# Mutants of a minibinder against cytochrome c

The target is cytochrome c from Cytophagales.

Target sequence: MRSKYVLIVAALTGSLLLACSGNKQDDTTGSVPEGDTKFKQYYIQGEQLYAKHCSNCHQKNGTGLGLLFPPLNVSDYMEKNRPEVLCLMRHGKQGELIVNGKSFNKAMPPIPTLTDLEIAEIATYIYNTWSHHQGIVDVREATQILSKCQ

Starting binder: MSEVEELEYNLLRVVERYLTREQKKRFYREYQEIDPEGLSPKELLKKAYRAFKEIAGGKEFPPEAEEVLRALEEVDRED

The predicted pose of the binder on its target:
Amino acid sequence: MRSKYVLIVAALTGSLLLACSGNKQDDTTGSVPEGDTKFKQYYIQGEQLYAKHCSNCHQKNGTGLGLLFPPLNVSDYMEKNRPEVLCLMRHGKQGELIVNGKSFNKAMPPIPTLTDLEIAEIATYIYNTWSHHQGIVDVREATQILSKCQ
Amino acid sequence: MSEVEELEYNLLRVVERYLTREQKKRFYREYQEIDPEGLSPKELLKKAYRAFKEIAGGKEFPPEAEEVLRALEEVDRED
Repeated sequence: MRSKYVLIVAALTGSLLLACSGNKQDDTTGSVPEGDTKFKQYYIQGEQLYAKHCSNCHQKNGTGLGLLFPPLNVSDYMEKNRPEVLCLMRHGKQGELIVNGKSFNKAMPPIPTLTDLEIAEIATYIYNTWSHHQGIVDVREATQILSKCQ
Repeated sequence: MSEVEELEYNLLRVVERYLTREQKKRFYREYQEIDPEGLSPKELLKKAYRAFKEIAGGKEFPPEAEEVLRALEEVDRED
């Protein structure tokens, strides 16, 4: 047990840390849904951006956390409110949100550093992962939606 | 992906990677103002590239970005 942990952890963590930081952007063929090249580019970048900006609250698997952070993996709110979801990434959300019949009232902070392309890439990832299959959220769609946020 | 769509995505990657935060904000504000109605994908690309040129101000870029920008300049000169 202990020797297995020492050898595996030392070799994997050293090599994996150096390789993972650089190699994730090189791997376009991981668990990427079917689609053309443009879709796959958006999806791969979106997964990386989700890990960086979203997964601390919504979790890597999109399940959310109790009644604090709503799920994304199965979400009636996302299915009905695609434009609002993009706006939330830029501007955040205050007040009550009903997701799958449950009330969530913890504020979602804005991420004002995300560009229109980055929001489109995150949206392409979350709308085509887990239970969702909505196709690309193109940057032109994102710019139009974001220009009209309330 | 068409050649025009690929060039547009590559332009956006140059914007994301090589422009400052303030330059990116200005670019996307101008990009957002481009009305797509009645414009071909090529015409849209030309407008986006012209916005980029104005914002970047003639800076030099690494070779991989310069290759993209040369292709865009060629498209911009076509009628």

All structures here are computed models of the target and binder together, and all binding outcomes are predictions drawn from them, not measurements.

## P41->D

Binder P41, in helix 3, has no lasting contact with the target. Against the starting design, the first baseline, aspartate is predicted to be damaging. The mutant has no reliable placement, which the contacts do not explain.

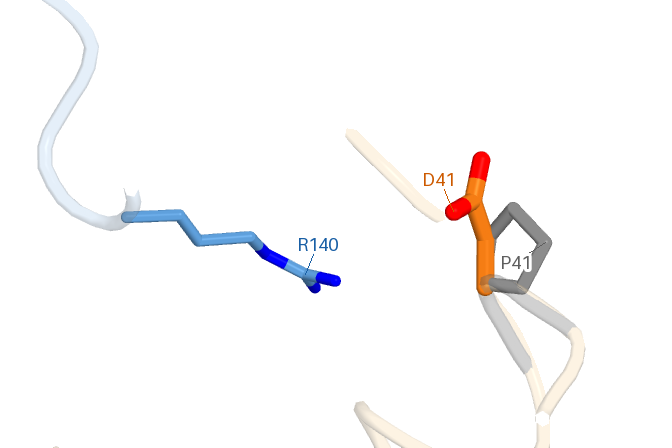
P41->D near target R140, overlaid on the baseline pose, with the old side chain gray, the new one orange and the target blue. Dashes in these pictures mark polar contacts in a single prediction; only those that persist from model to model count as bonds in the text.

## N10->R, L12->M and E54->R

In binder helix 1, L12 rests against target L117 and V139, while N10 and, in helix 3, E54 make no steady contact. Predicted binding is reduced by the triple mutation. No convincing complex forms. Methionine may fit the hydrophobic patch less well, but the charge changes could also be responsible.

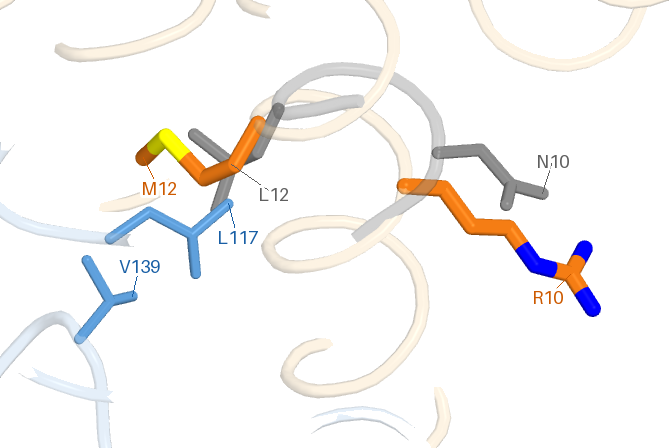
L12->M and N10->R with target L117 and V139.

## E16->D

Binder E16, in helix 1, hydrogen-bonds to target T115 and lies against T115 and L117, near the like charge of E118. With aspartate, predicted binding is greatly improved, and the mutant becomes the baseline.

D16 keeps the same contacts. Elsewhere, binder Y9 gains packing against target L117, and target R140 trades its contacts with binder E8 and L44 for a hydrogen bond to the I34 backbone. The benefit may lie in these surrounding adjustments and so depend on context.

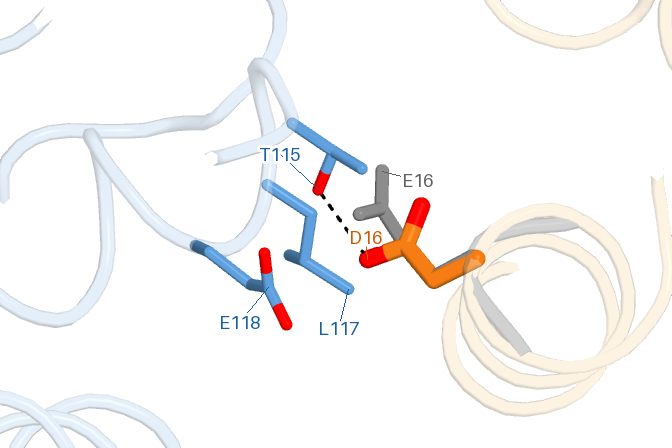
E16->D with target T115, L117 and E118, the old binder overlaid on the new pose.

## Q32->A

In helix 2, binder Q32 touches target T143. Alanine is predicted to be advantageous and is carried forward. A32 still meets T143, and its backbone hydrogen-bonds to target R140, perhaps because a small side chain lets the helix settle closer.

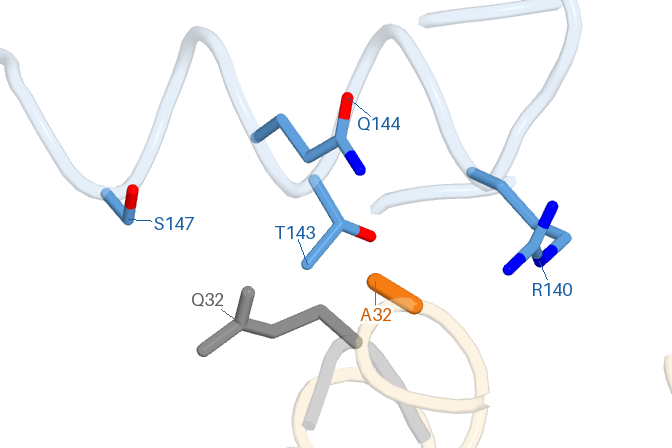
Q32->A with target R140, T143, Q144 and S147.

## Y9->F, Y28->Q and R29->M

Binder Y9, in helix 1, sits against target Q41, Y42 and L117 and hydrogen-bonds to E121. In binder helix 2, Y28 covers target D116, L117 and V139, while R29 grazes target T143. Together the mutations are predicted to be severely damaging. The model finds no dependable binding mode, plausibly because both the Y9 hydroxyl and the Y28 ring are gone, though the effects are not separated.

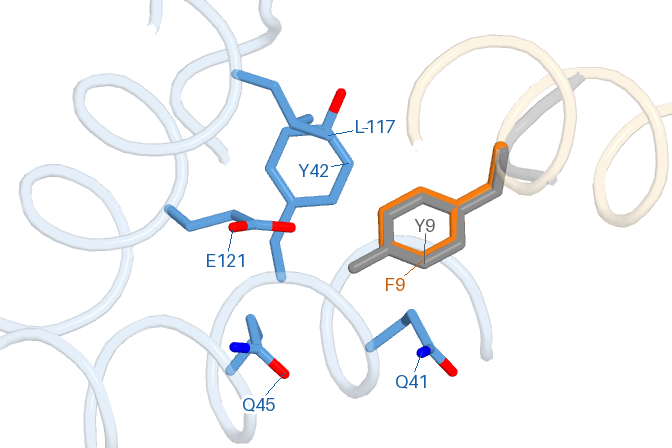
Y9->F on the baseline pose, with target Q41, Y42, Q45, L117 and E121.

## D16->K, K24->Q and P36->W

Binder D16 hydrogen-bonds to target T115 and touches L117. Binder K24 and P36, in helix 2, only brush target T115 and R140, respectively. Predicted binding is sharply reduced, and the mutant cannot be placed with confidence. Although lysine might seem to suit nearby target E118, it may disrupt the bond to T115. Either accompanying mutation could also be at fault.

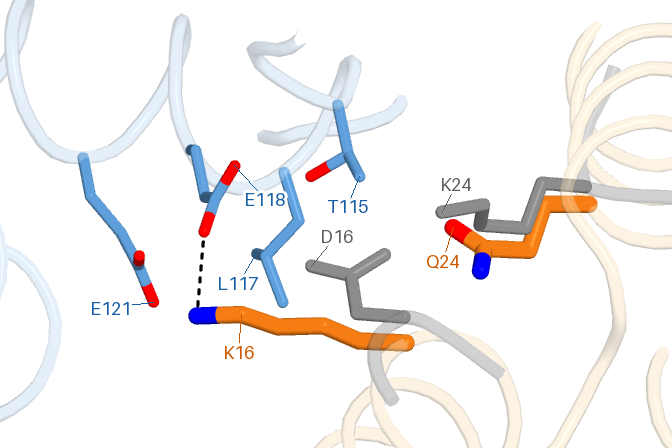
D16->K and K24->Q with target T115, L117, E118 and E121.

## E8->W, R13->T and A32->R

In binder helix 1, E8 skims target K38 and R13 has no steady partner. Binder A32 contacts target T143 and, through its backbone, R140. This combination is predicted to be highly damaging and yields no well-defined complex. Crowding by arginine at position 32 is one possible cause, but it is not tested alone.

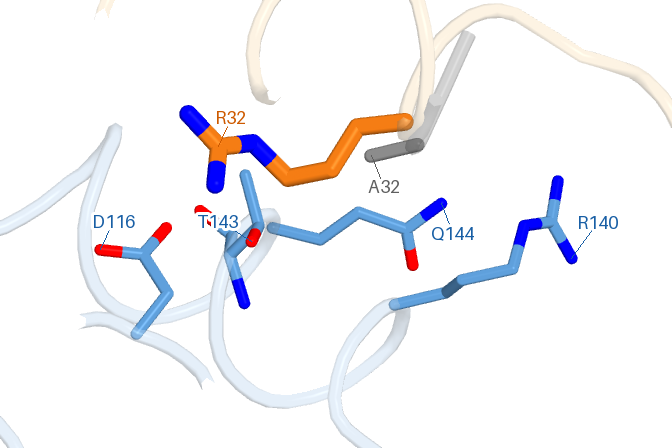
A32->R on the baseline pose, with target D116, R140, T143 and Q144.

## Y28->K

The ring of binder Y28 lies across target D116, L117 and V139. Lysine leaves predicted binding much reduced, with no reliable bound arrangement. A flexible, charged chain is probably a poor substitute for a broad ring on this partly hydrophobic surface, even with D116 nearby.

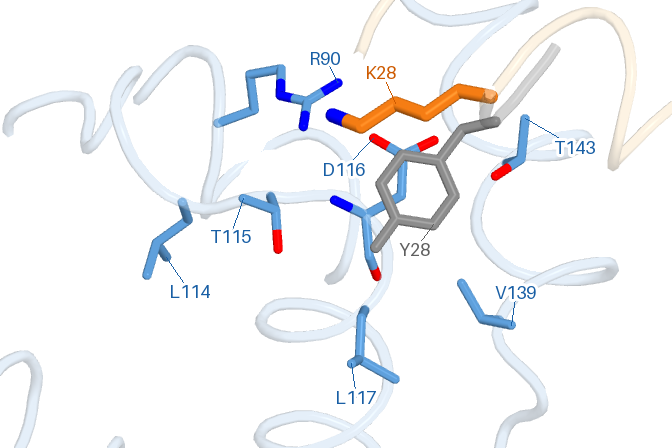
Y28->K on the baseline pose, with target residues including D116, L117 and V139.

## Y28->F

This mutation removes the hydroxyl from binder Y28, which contacts target D116, L117 and V139. It is predicted to be strongly damaging.

F28 touches the same residues, but the binder shifts. Its M1 loses a backbone hydrogen bond to target T37, its Y9 leaves target L117, and its E5 nears the like charge of target D36, although its L12 gains target V139. The hydroxyl appears to help position the binder, yet no modeled hydrogen bond accounts for this.

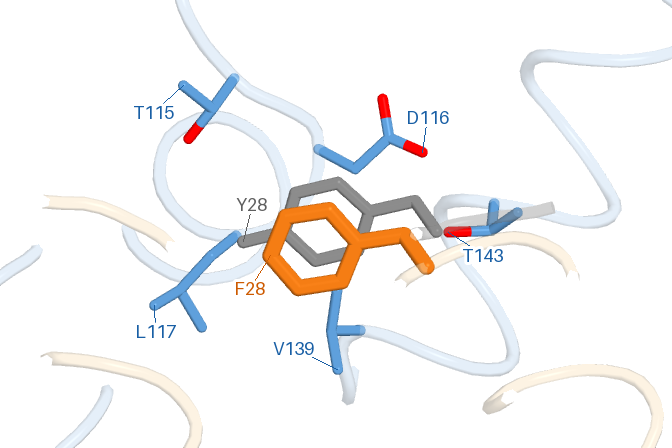
Y28->F with target T115, D116, L117, V139 and T143.

## A32->T

Binder A32 sits against target T143, its backbone hydrogen-bonded to R140. Predicted binding is reduced with threonine. T32 retains T143 but loses the bond, while binder Y28 slides from target V139 toward T115 and binder M1 loses its bond to target T37. A beta-branched residue, bulkier and less suited to a helix, may prevent the close fit that alanine allows.

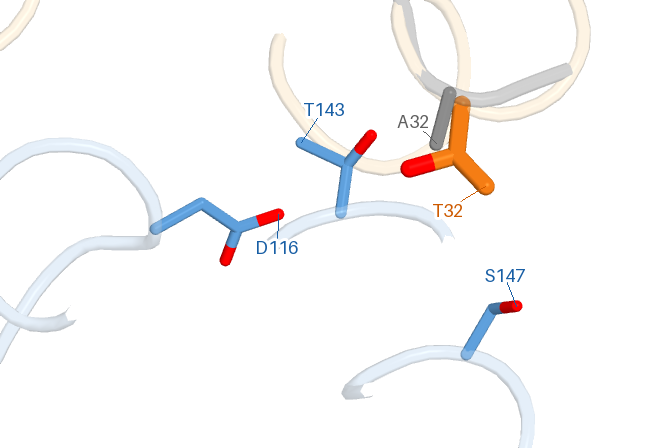
A32->T with target D116, T143 and S147, the old binder overlaid on the new pose.

## M1->Y, Y9->S and Y28->N

Binder M1, in the N-terminal loop, contacts target T37 and Q41. Binder Y9 engages target Q41, Y42, L117 and E121, and binder Y28 covers target D116, L117 and V139. The mutant's predicted binding is greatly reduced, and no credible complex emerges. Replacing both rings with small polar groups probably removes much of the packing, though no mutation can be singled out.

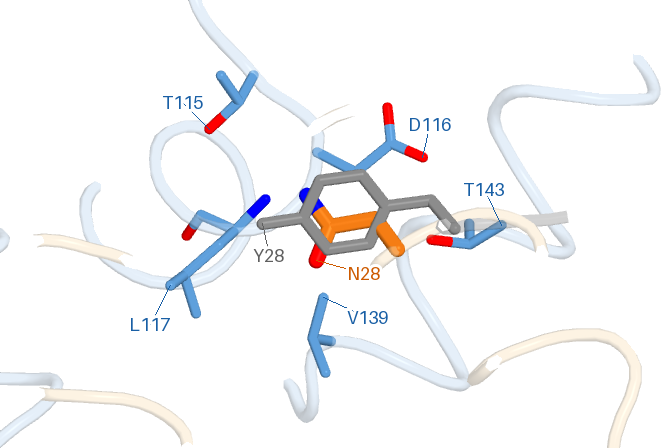
Y28->N with target T115, D116, L117, V139 and T143.

## P41->D with D16 and A32 present

Binder P41 still has no steady target contact. In this background, aspartate is predicted to be advantageous and joins the baseline. D41 also lacks a steady partner, and the only additions are like-charge approaches of binder E5 and E8 to target D36 and D138, respectively. The contacts explain neither the gain nor the contrast with the earlier result.

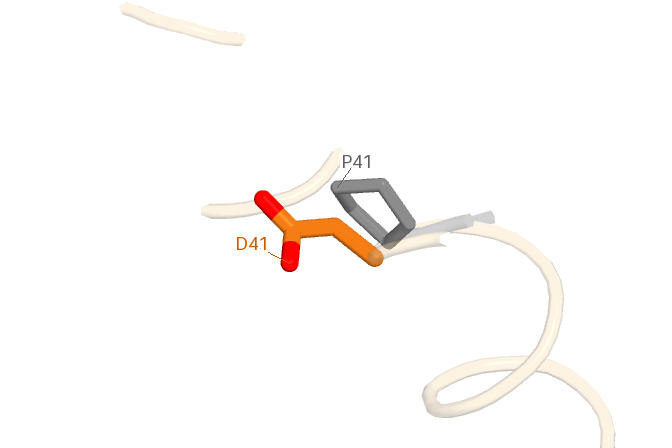
P41->D, with no target residue near enough to be drawn.

## D16->E

Binder D16 hydrogen-bonds to target T115 and touches L117, close to E118. Restoring glutamate is predicted to be tolerated, with no clear gain, so the baseline keeps D16. E16 makes the same contacts, while binder Y9 loses target L117. The earlier advantage of the shorter acid therefore seems to depend on the rest of the sequence.

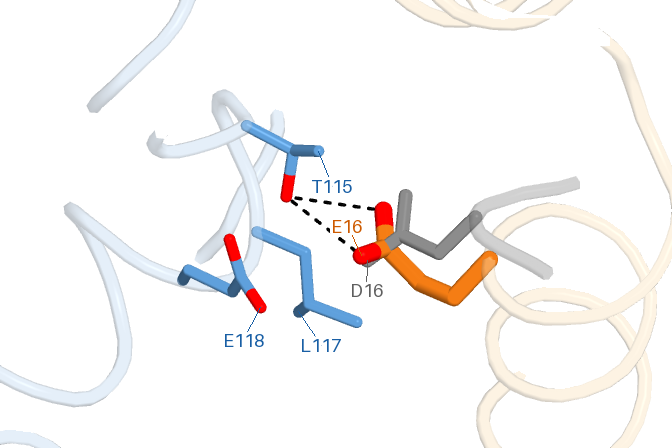
D16->E with target T115, L117 and E118.

## V14->I, Y31->F and D35->I

Binder Y31, in helix 2, lies against target V139 and R140, with a backbone hydrogen bond to the latter. Binder V14 (helix 1) and D35 (helix 2) have no lasting contacts. Predicted binding is improved, and all three mutations enter the baseline.

F31 now meets target V139 and T143, I35 covers target R140, T143 and Q144, and I14 remains without a steady partner. As the binder shifts, its E5 forms a salt bridge with target K38, its E8 switches from K38 to target R140, and its R13 replaces L12 against target L117. Broader nonpolar packing and better charge pairing plausibly contribute, but the credit belongs to the set.

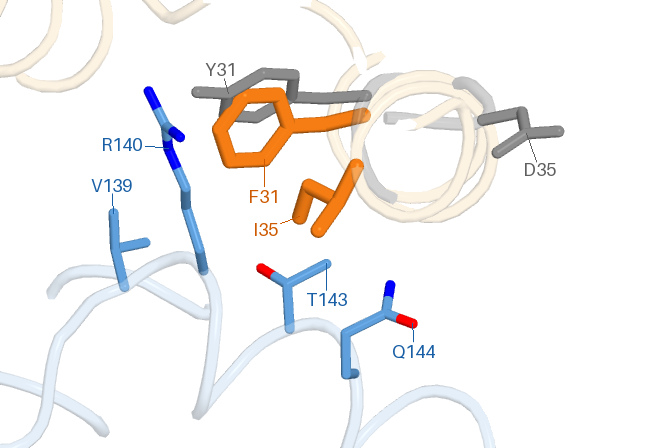
Y31->F and D35->I with target V139, R140, T143 and Q144, the old binder overlaid on the new pose.

## R13->V

Binder R13 now leans on target L117. Valine leaves predicted binding essentially unchanged and is not retained. The binder shifts and V13 scarcely reaches L117, suggesting that this contact is dispensable.

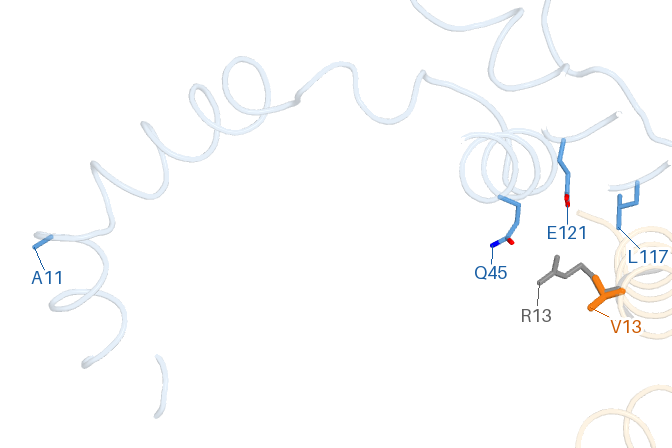
R13->V with target A11, Q45, L117 and E121.

## D41->E

In the current baseline, binder D41 forms a salt bridge with target R140. Glutamate is predicted to be tolerated without clear benefit, so D41 stays. E41 preserves the bridge, which suggests that charge matters more than length here.

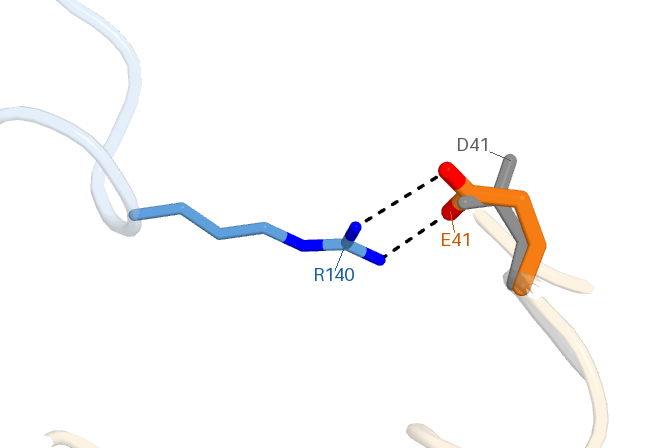
D41->E with target R140.

## What the target wants from a binder

The best design carries V14->I, E16->D, Y31->F, Q32->A, D35->I and P41->D, and its predicted binding is greatly improved over the start.

Final binder: MSEVEELEYNLLRIVDRYLTREQKKRFYREFAEIIPEGLSDKELLKKAYRAFKEIAGGKEFPPEAEEVLRALEEVDRED

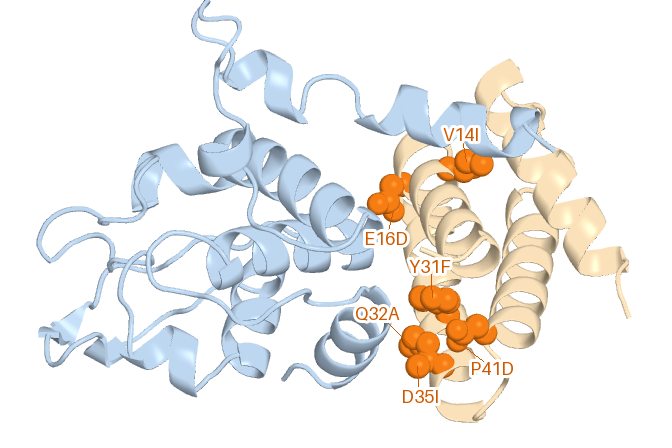
The final complex, with the target pale blue, the binder pale orange and side chains that differ from the start as orange spheres.

The predictions favor an interface carried by binder helices 1 and 2. The clearest preference is for tyrosine at 28, against target T115 and D116, where neither lysine nor phenylalanine substitutes. Position 32 favors alanine over glutamine or threonine. Binder Y9 offers a ring to target Q41, Y42 and L117 and a hydrogen bond to E121, although it is only mutated in combinations. At 16, either acid can hydrogen-bond to target T115, with aspartate the safer choice.

The target helix spanning V139 to Q144 appears to suit nonpolar side chains, supplied by binder L12, F31, I35 and L44, though none is tested alone. Acids at binder positions 8 and 41 pair with target R140, and one at 5 pairs with target K38.

The models argue against shrinking the two interface tyrosines together, removing the Y28 hydroxyl or adding bulk at 32. They also caution against assuming that a mutation behaves alike in every background, as positions 16 and 41 show.